Side-chain swaps in a minibinder against a Nocardia 4Fe-4S Wbl-type domain-containing protein

Target sequence, possibly one domain of the protein: MTSDWRHSAECRDAEDPELWWPVSADDPATQARRACHGCVVRKECAVAALREGHSAGIWAGFRLPEEKGALRAYAEAEALPTSHCACGRTIVHAGRLRQSKCAACRLGLIDDTEVREHIIALSRAGLDHTLIGELADVSRRTVGRIARGETEGVKPEIAHRIMSIHVPDQLGCCDGEA

Starting binder, 78 residues: QEITEEEFDKLFKRWYKIKEKVLDKLSAPDASEEAKKAAEEFEEESDKDYNDPDFVKQSLKQLKLLVKEFGLDVDLNQ

Predicted starting complex, target first:
Amino acid sequence: MTSDWRHSAECRDAEDPELWWPVSADDPATQARRACHGCVVRKECAVAALREGHSAGIWAGFRLPEEKGALRAYAEAEALPTSHCACGRTIVHAGRLRQSKCAACRLGLIDDTEVREHIIALSRAGLDHTLIGELADVSRRTVGRIARGETEGVKPEIAHRIMSIHVPDQLGCCDGEA
Amino acid sequence: QEITEEEFDKLFKRWYKIKEKVLDKLSAPDASEEAKKAAEEFEEESDKDYNDPDFVKQSLKQLKLLVKEFGLDVDLNQ
């Protein structure tokens, strides 16, 4: 699995290989970095660069030596030790810290599927995210992020407040308190 | 450099509280278009896995810059 990765690298057959070897400290190396960001073997490139000790050029989208810390963080992300949280999520252990719980459990988050479905139902009934947020005392940003599936879970008190909003079933009836 | 899980838990919870307050203010309906764009860019650049202490420390630095740039009323020393 090792040296075979070089045959798949975006830079291997590039028409202008010098793009990966900027001369000026001020050269942003934009084309090379963009190619590296789309490279299917970007991770292997980063690992090899650390192992081989390169001190110049663009490796995995990072310019050495200036960005060696960032390259190391990237290279180590997929090779980092993992374990399982009690909730079933995978914990990735960054640095030397061995963590006992995932980020969602650290925040006390619960599954947000039911809340997301409720927000969607409220929206279909005509309530926008601003109004939903006002009724639940939750920011419109949080309501929107849950609705779009951008959250890893929801705090129980927020879930309770949103689920307490009744979906209007009497279409055309707007008698509530306002 | 080396952080205990207890120290990280405190750092992480402080960061999350500040992040949510800052992003809520920048995304408020009456916020400027520049503020709303900055909130969107901050969220697009964030790593979804928040278990990295270096990410959290870097993210706090970015949040402090946003508070200064937009004059937000957010207590950074909670």
């Amino acid at each position: 699995m090792t040296s075979d990765w070089r045959h798949s690298a975006e830079c291997r057959d590039a028409e202008d290989p010098e793009l990966w070897w900027p001369v000026s400290a001020d050269d942003p190396a934009t084309q090379a970095r963009r190619a590296c960001h789309g490279c299917v073997v970007r991770k292997e490139c980063a690992v090899a660069a650390l192992r081989e000790g390169h001190s110049a050029g663009i490796w995995a989208g990072f310019r050495l030596p200036e960005e060696k810390g960032a390259l190391r963080a990237y290279a180590e992300a997929e090779a980092l030790p993992t374990s399982h949280c009690a909730c079933g999520r995978t914990i990735v252990h960054a640095g030397r810290l061995r963590q006992s719980k995932c980020a969602a459990c650290r925040l006390g988050l619960i599954d947000d599927t039911e809340v997301r479905e409720h927000i969607i139902a409220l929206s279909r009934a005509g309530l926008d995210h601003t109004l939903i947020g006002e009724l639940a005392d939750v920011s419109r940003r949080t309501v929107g992020r849950i609705a779009r599936g951008e959250t890893e879970g929801v705090k129980p008190e927020i879930a309770h407040r949103i689920m307490s909003i009744h979906v209007p079933d009497q279409l055309g009836c707007c008698d509530g308190e306002a | 450099q080396e952080i205990t899980e207890e120290e990280f838990d405190k750092l992480f919870k402080r960061w999350y509280k500040i992040k949510e307050k800052v992003l809520d203010k920048l995304s408020a309906p009456d916020a400027s278009e520049e503020a709303k764009k900055a909130a969107e860019e901050f969220e697009e650049e964030s790593d979804k896995d928040y278990n990295d202490p270096d990410f959290v420390k870097q993210s706090l630095k970015q949040l402090k810059l946003l508070v200064k740039e937009f004059g937000l009323d957010v207590d950074l020393n909670q």

The site is rich in arginine. In the starting design, binder helix 1 runs from target R96, L97 and Q99, across a patch formed by target A103, R106 and L107, to target R141. Helix 2 reaches target R141 and R145, and the loop after it lies against target A94, Q99 and A103.

Every structure and binding effect described here is computed, not measured. Each candidate is made from the parent, meaning the best design so far. Residues belong to the binder unless marked as the target's.

Candidate 1 is F12->I + D49->Y + N51->D + L65->D. F12 rests on target A103, R106 and L107, D49 grazes target V92, N51 makes a backbone hydrogen bond to target Q99, and L65 has no lasting contact. Next to the parent, this variant is predicted to bind better, and it becomes the parent. In a shifted pose, I12 covers the same patch, Y49 lies against target R72, and D51 adds a salt bridge to that arginine. D47 also pairs with target R145. The new charge pairs may help, though no swap can be credited alone.

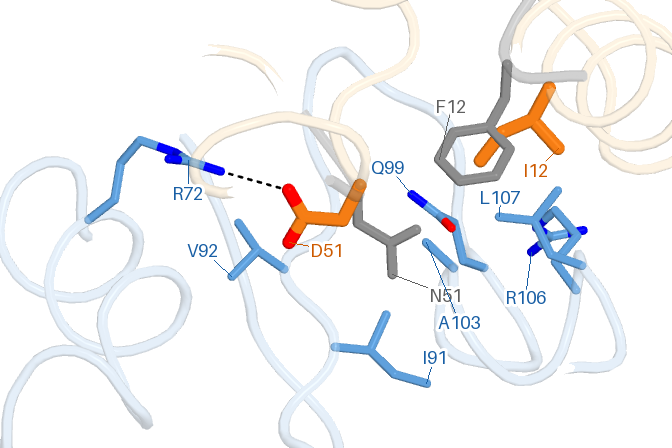
N51->D and F12->I near target R72, Q99, A103, R106 and L107, with old side chains gray, new ones orange and target residues blue. Each close-up shows one of several predicted models, with close polar atoms joined by dashes; the text counts only contacts that most of the models share.

Candidate 2 is E2->W + I12->L + Y16->W + E20->Y. E2 hydrogen-bonds to the backbone of target R96, I12 sits on its patch, Y16 touches target L107 and K155, and E20 pairs with target R141. The set is evaluated for its effect on binding, and the computed call is strongly unfavorable. W2, L12 and W16 keep the old neighbors, with W16 adding target L109, but Y20 only brushes target T142 and I158. The added bulk probably cannot repay the lost salt bridge and hydrogen bond.

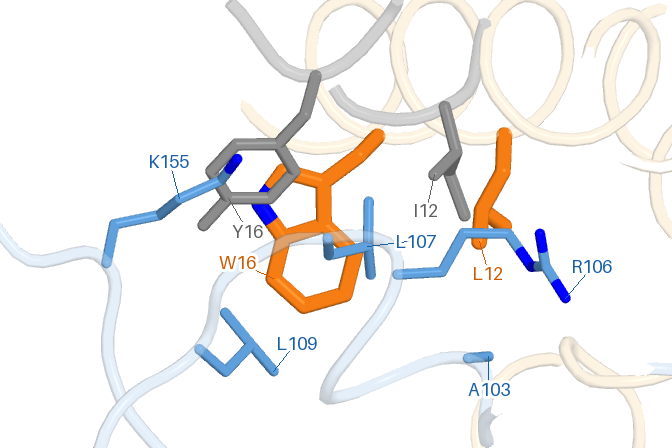
I12->L and Y16->W beside target A103, R106, L107, L109 and K155.

Candidate 3 is P29->S + Q58->Y. Loop residue P29 skims target R140, and Q58 in helix 3 has no regular partner. Once the swaps are made, the modelled interaction is strengthened, and both are carried forward. The pose moves, but neither new side chain gains a firm contact, so the contacts do not explain the gain.

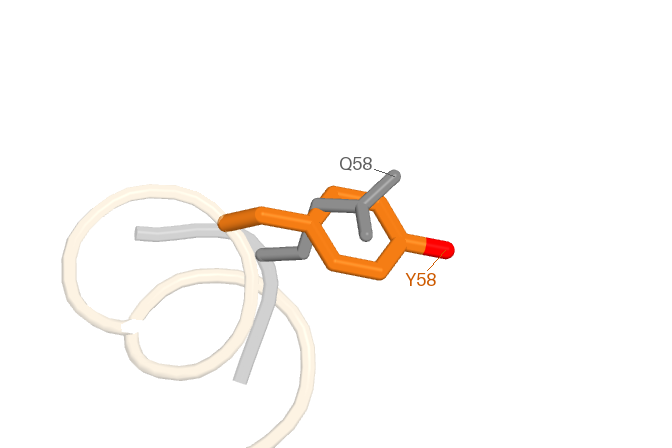
Q58->Y, with no target residue near enough to draw.

Candidate 4 is Y16->L + L23->M + D47->K. Y16 lies on target L107 and K155, L23 leans on target R141, and D47 pairs with target R145. Compared with the parent, the variant is predicted to bind far worse. L16 and M23 keep those partners, while K47 hardly reaches target E152. The pose shifts and Y50 loses its hydrogen bond to that glutamate. Likely costs are the missing ring at 16 and a positive charge where an acid faced arginine.

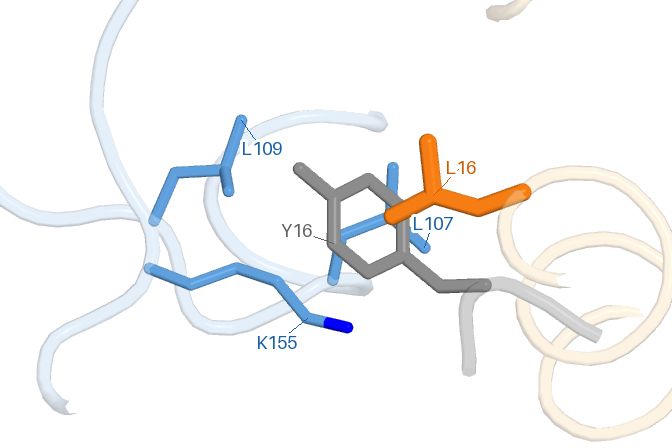
Y16->L beside target L107, L109 and K155.

Candidate 5 is Y58->K + Q62->K, at helix 3 positions with no stable target contact in this parent. The predicted effect on binding is unfavorable. Neither lysine finds a partner, and the pose changes. Direct contacts give no explanation, though extra positive charge may suit this basic site poorly.

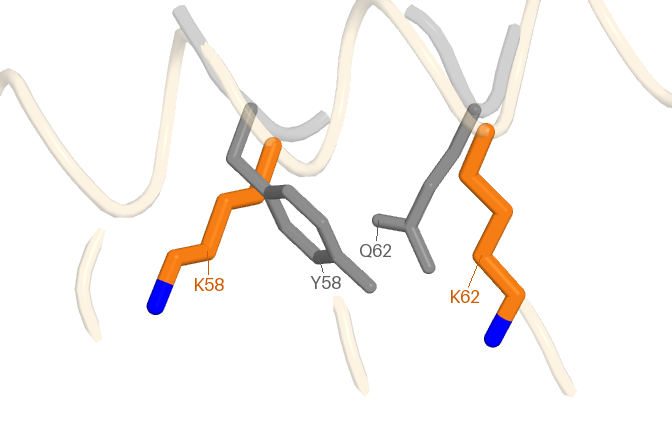
Y58->K and Q62->K, with no target residue within drawing distance.

Candidate 6 is I12->Y + Y16->E + L60->I. I12 and Y16 share target L107, while L60 makes no consistent contact. With these swaps, the computed interaction is severely undermined. Y12 stays on the patch and E16 gains a salt bridge to target K155, but in the altered pose E5 loses its bridge to target R106 and Y50 leaves target L107. A larger residue and a charged one may fit badly around that nonpolar side chain.

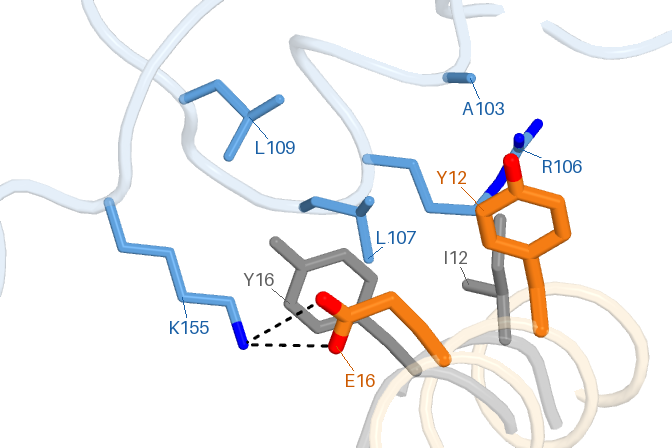
I12->Y and Y16->E near target A103, R106, L107 and K155.

Candidate 7 is S27->T + A38->V + D52->N. S27 touches target R141, A38 has no lasting partner, and D52 just reaches target A94. Next to the parent, the variant is expected to bind better, and it takes over as parent. T27 adds a backbone hydrogen bond to target R140, V38 meets target R34, and N52 settles on target A73 and A94. Nearby, Y49 gains target A77 and D51 gains target V92. Small improvements in fit plausibly add up.

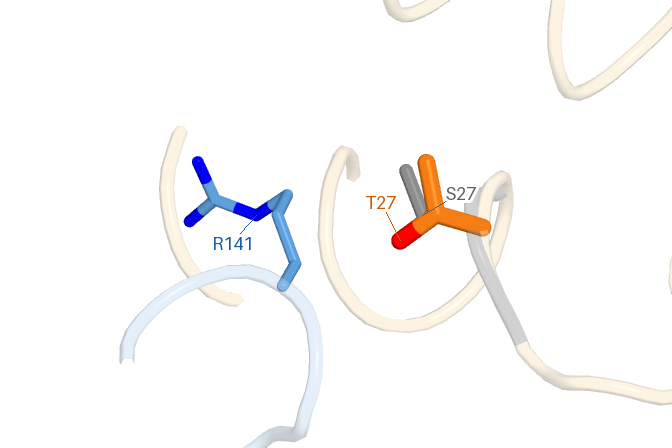
S27->T beside target R141, with the old binder laid onto the new pose.

Candidate 8 is F8->I + L23->F + E41->G + N52->K. F8 nestles against target L97, Q99 and R106, L23 against target R141, E41 against target H37, and N52 against target A73 and A94. The computed call on binding is strongly unfavorable. No reliable pose emerges, so the new contacts are unknown. Removing the ring at 8 or loosening helix 2 with glycine could each contribute.

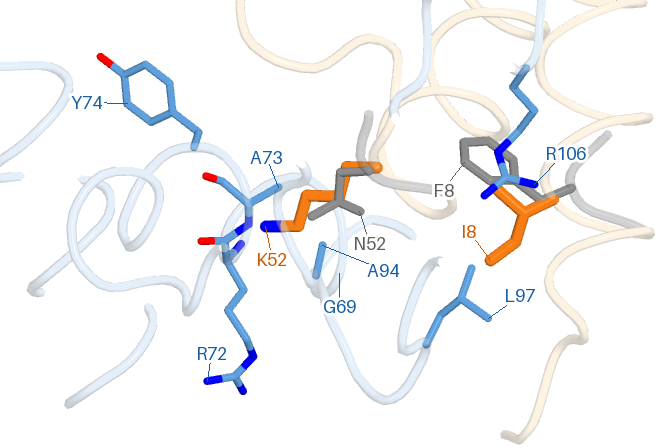
F8->I and N52->K laid onto the earlier pose, near target A73, A94, L97 and R106.

Candidate 9 is I12->F + D51->N + Y58->Q, all returns to starting residues. I12 covers its patch, D51 contacts target V92 and Q99, and Y58, in the present parent, lies on target F62, E67 and A70. Once they are reverted, the predicted interaction is undermined. F12 keeps the same neighbors and N51 the backbone hydrogen bond, but the contact with target V92 goes and Q58 holds nothing. Losing the tyrosine's packing is a plausible cause, though it is not isolated.

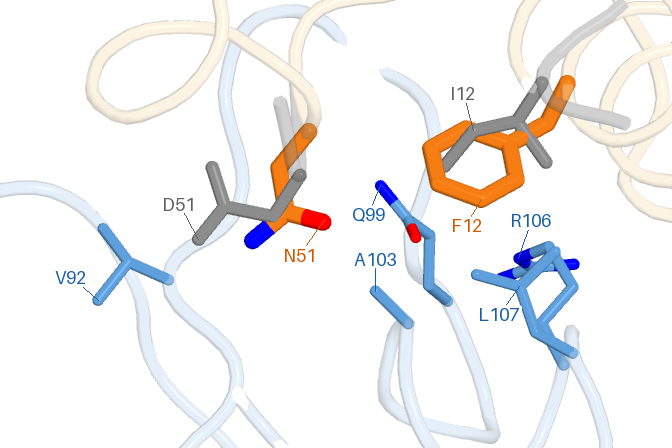
I12->F and D51->N near target V92, Q99, A103, R106 and L107.

Candidate 10 is D47->N + Y50->Q. D47 pairs with target R145, and Y50 covers target A103 and L107 while hydrogen-bonding to target E152. The variant is predicted to bind about as well as the parent, which stays. N47 gives up the salt bridge, while Q50 keeps target A103 and the hydrogen bond. New hydrogen bonds from D51 to the backbone of target V92 and A103 may offset the losses.

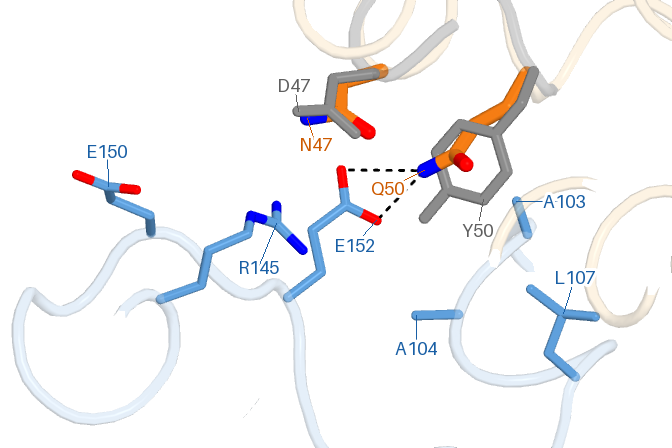
Y50->Q and D47->N near target A103, L107, R145 and E152.

Candidate 11 is E34->D + V38->D, in helix 2. E34 grazes target R34, and V38 rests against it. The pair is evaluated for binding, and the computed call is neutral, so it is not kept. D34 has no stable contact, and D38 forms a salt bridge with the arginine. Charge pairing seems to replace packing at about equal value.

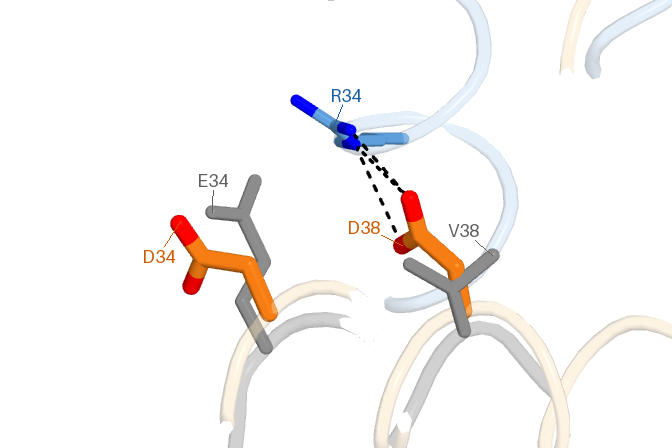
V38->D and E34->D beside target R34.

Candidate 12 is E2->R + E5->K + D54->E + Y58->K. E2 touches target R96, while E5 hydrogen-bonds to target S100 and pairs with target R106. D54 sits on target G69, and Y58 on target F62, E67 and A70. After the swaps, the modelled interaction is greatly weakened, and the binder cannot be placed with confidence. Turning acids into bases beside target arginines probably causes repulsion, and the ring at 58 is lost too.

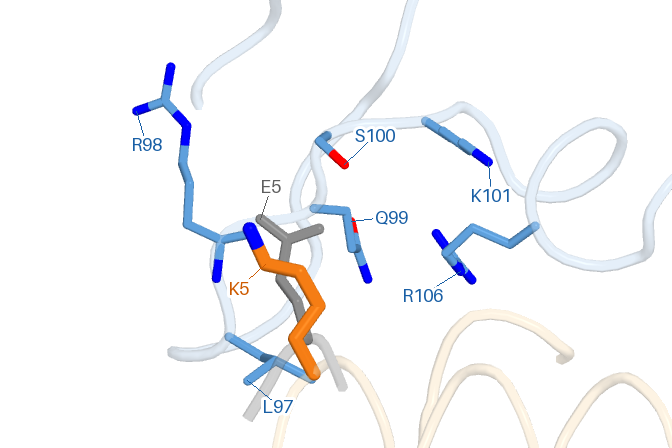
E5->K near target Q99, S100, K101 and R106.

Candidate 13 is I3->W + F8->E + D9->Y + D65->L. I3 brushes target L97, F8 lies on target L97, Q99 and R106, D9 pairs with that arginine, and D65 now touches target P28. Against the parent, the variant is predicted to bind far worse. Its pose is too uncertain to read. Removing both the ring and an acid from around target R106 is a likely cost.

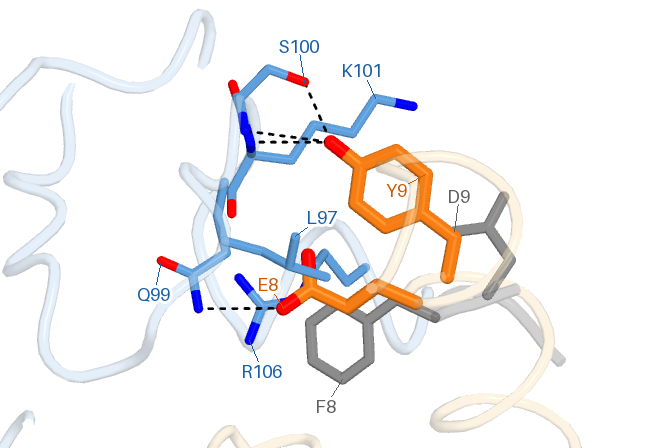
F8->E and D9->Y near target L97, Q99 and R106.

Candidate 14 is E2->W + Y49->F + Y50->K + Q62->T. E2 contacts target R96, Y49 target Y74 and A77, Y50 target A103, L107 and E152, and Q62 target R33. The predicted effect on binding is neutral, and the parent stands. W2 and F49 keep their partners, F49 adds target A73, T62 loses contact, and K50 forms a salt bridge with target E152. Lysine is probably tolerated here because it has an acid to pair with.

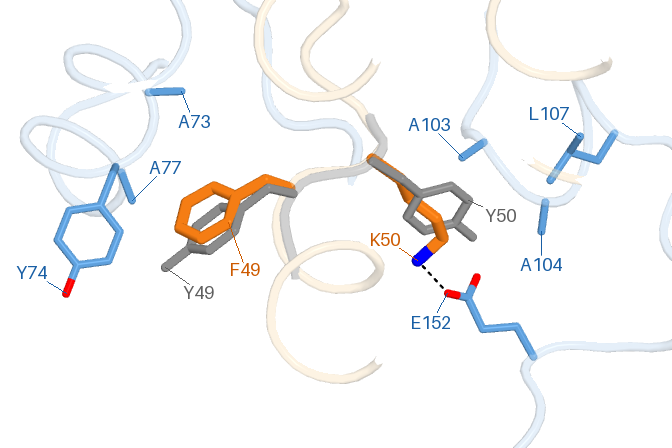
Y49->F and Y50->K near target A73, Y74, A77, A103 and E152.

Candidate 15 is K13->R + Y49->F. K13 skims target R106 and L107, and Y49 lies on target Y74 and A77. Once both are made, the computed interaction is preserved as in the parent, and neither is adopted. R13 hydrogen-bonds to the backbone of target R106 but approaches the like charge of target K101, effects that may cancel. F49 rests on target A73 and Y74, suggesting that the hydroxyl is dispensable.

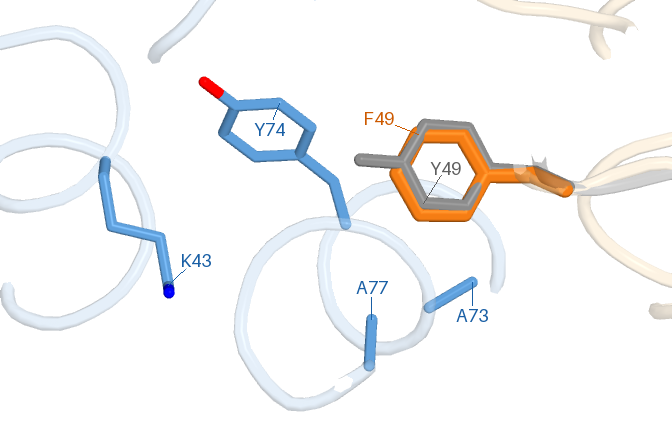
Y49->F near target K43, A73, Y74 and A77.

Candidate 16 is K13->V + D54->Y. K13 is at the fringe of target R106 and L107, and D54 touches target G69. The variant is expected to bind about equally well, leaving the parent in place. V13 remains marginal and Y54 adds target A94, but F8 loses target L97 and Y49 loses target A77. Packing appears to be redistributed with little net gain.

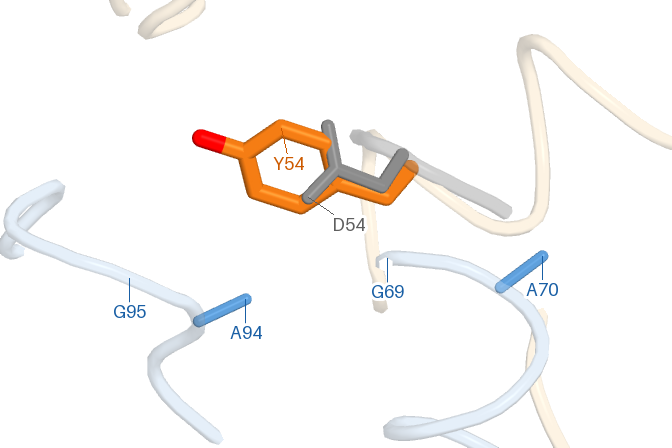
D54->Y near target G69, A70, A94 and G95.

Candidate 17 is Y16->K + Y50->F + D51->Y + Y58->K. Y16 contacts target L107 and K155, Y50 hydrogen-bonds to target E152, D51 meets target V92 and Q99, and Y58 covers target F62, E67 and A70. The computed call on binding is strongly unfavorable. Y51 gains target L80 and A94, but K16 loses target K155, F50 lacks the hydrogen bond, and K58 only grazes target A70. Trading packed rings for lysines on a basic surface probably outweighs the additions.

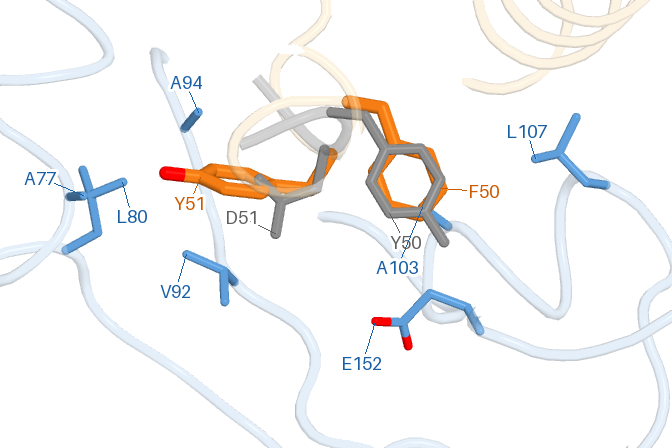
D51->Y and Y50->F near target L80, V92, A94, L107 and E152.

Candidate 18 is E5->A + E41->A + E45->I. E5 engages target Q99, S100 and R106, E41 touches target H37, and E45 pairs with target R42. With these swaps, the predicted interaction is undermined. A5 makes only a backbone hydrogen bond to target R106, and A41 and I45 have no lasting partners. The lost salt bridges and side-chain hydrogen bonds are the likely reason.

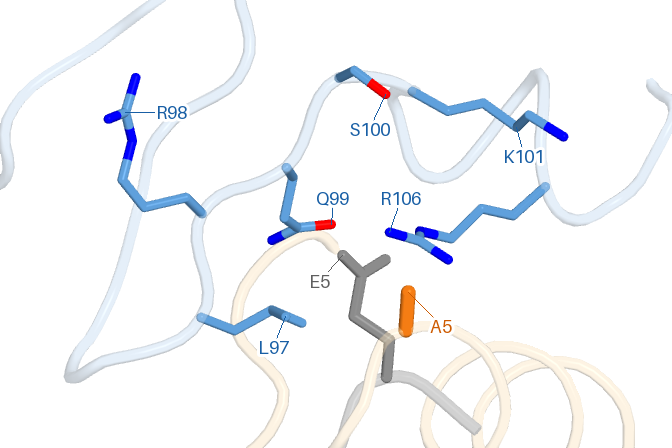
E5->A near target Q99, S100, K101 and R106.

The best design is candidate 7, which is predicted to bind far better than the start and has a confidently modelled interface. It carries F12->I + S27->T + P29->S + A38->V + D49->Y + N51->D + D52->N + Q58->Y + L65->D.

Final sequence: QEITEEEFDKLIKRWYKIKEKVLDKLTASDASEEAKKVAEEFEEESDKYYDNPDFVKYSLKQLKDLVKEFGLDVDLNQ

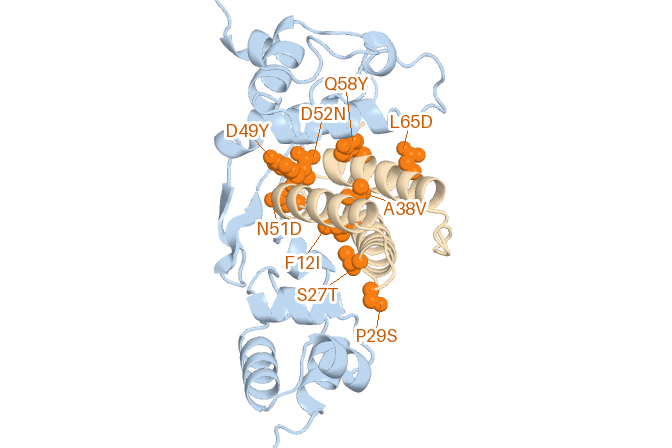
The final complex, with the target pale blue, the binder pale orange and side chains that differ from the start as orange spheres.

The predictions favor an acidic binder face with well-fitted nonpolar side chains, although each positional preference is inferred from grouped swaps. Helix 1 carries much of the interface. Its acids E5 and D9 face target R106, and E20 and D24 face target R141, while F8, I12 and Y16 cover the surface from target L97 to L107 and K155. Beyond that helix, the favored design pairs E43 with target R141 and R145 and E45 with target R42, sets D51 and N52 against target V92 and A94, and lays Y58 on target F62, E67 and A70.

The models leave room for either tyrosine or phenylalanine at 49, valine or aspartate at 38, and tyrosine, glutamine or lysine at 50, each able to bond with target E152. Positions 13 and 54 also accept substitutions. The predictions argue against stripping acids from helix 1, replacing F8, I12, Y16 or Y58, and adding positive charge near the target's arginines and lysines without a compensating partner.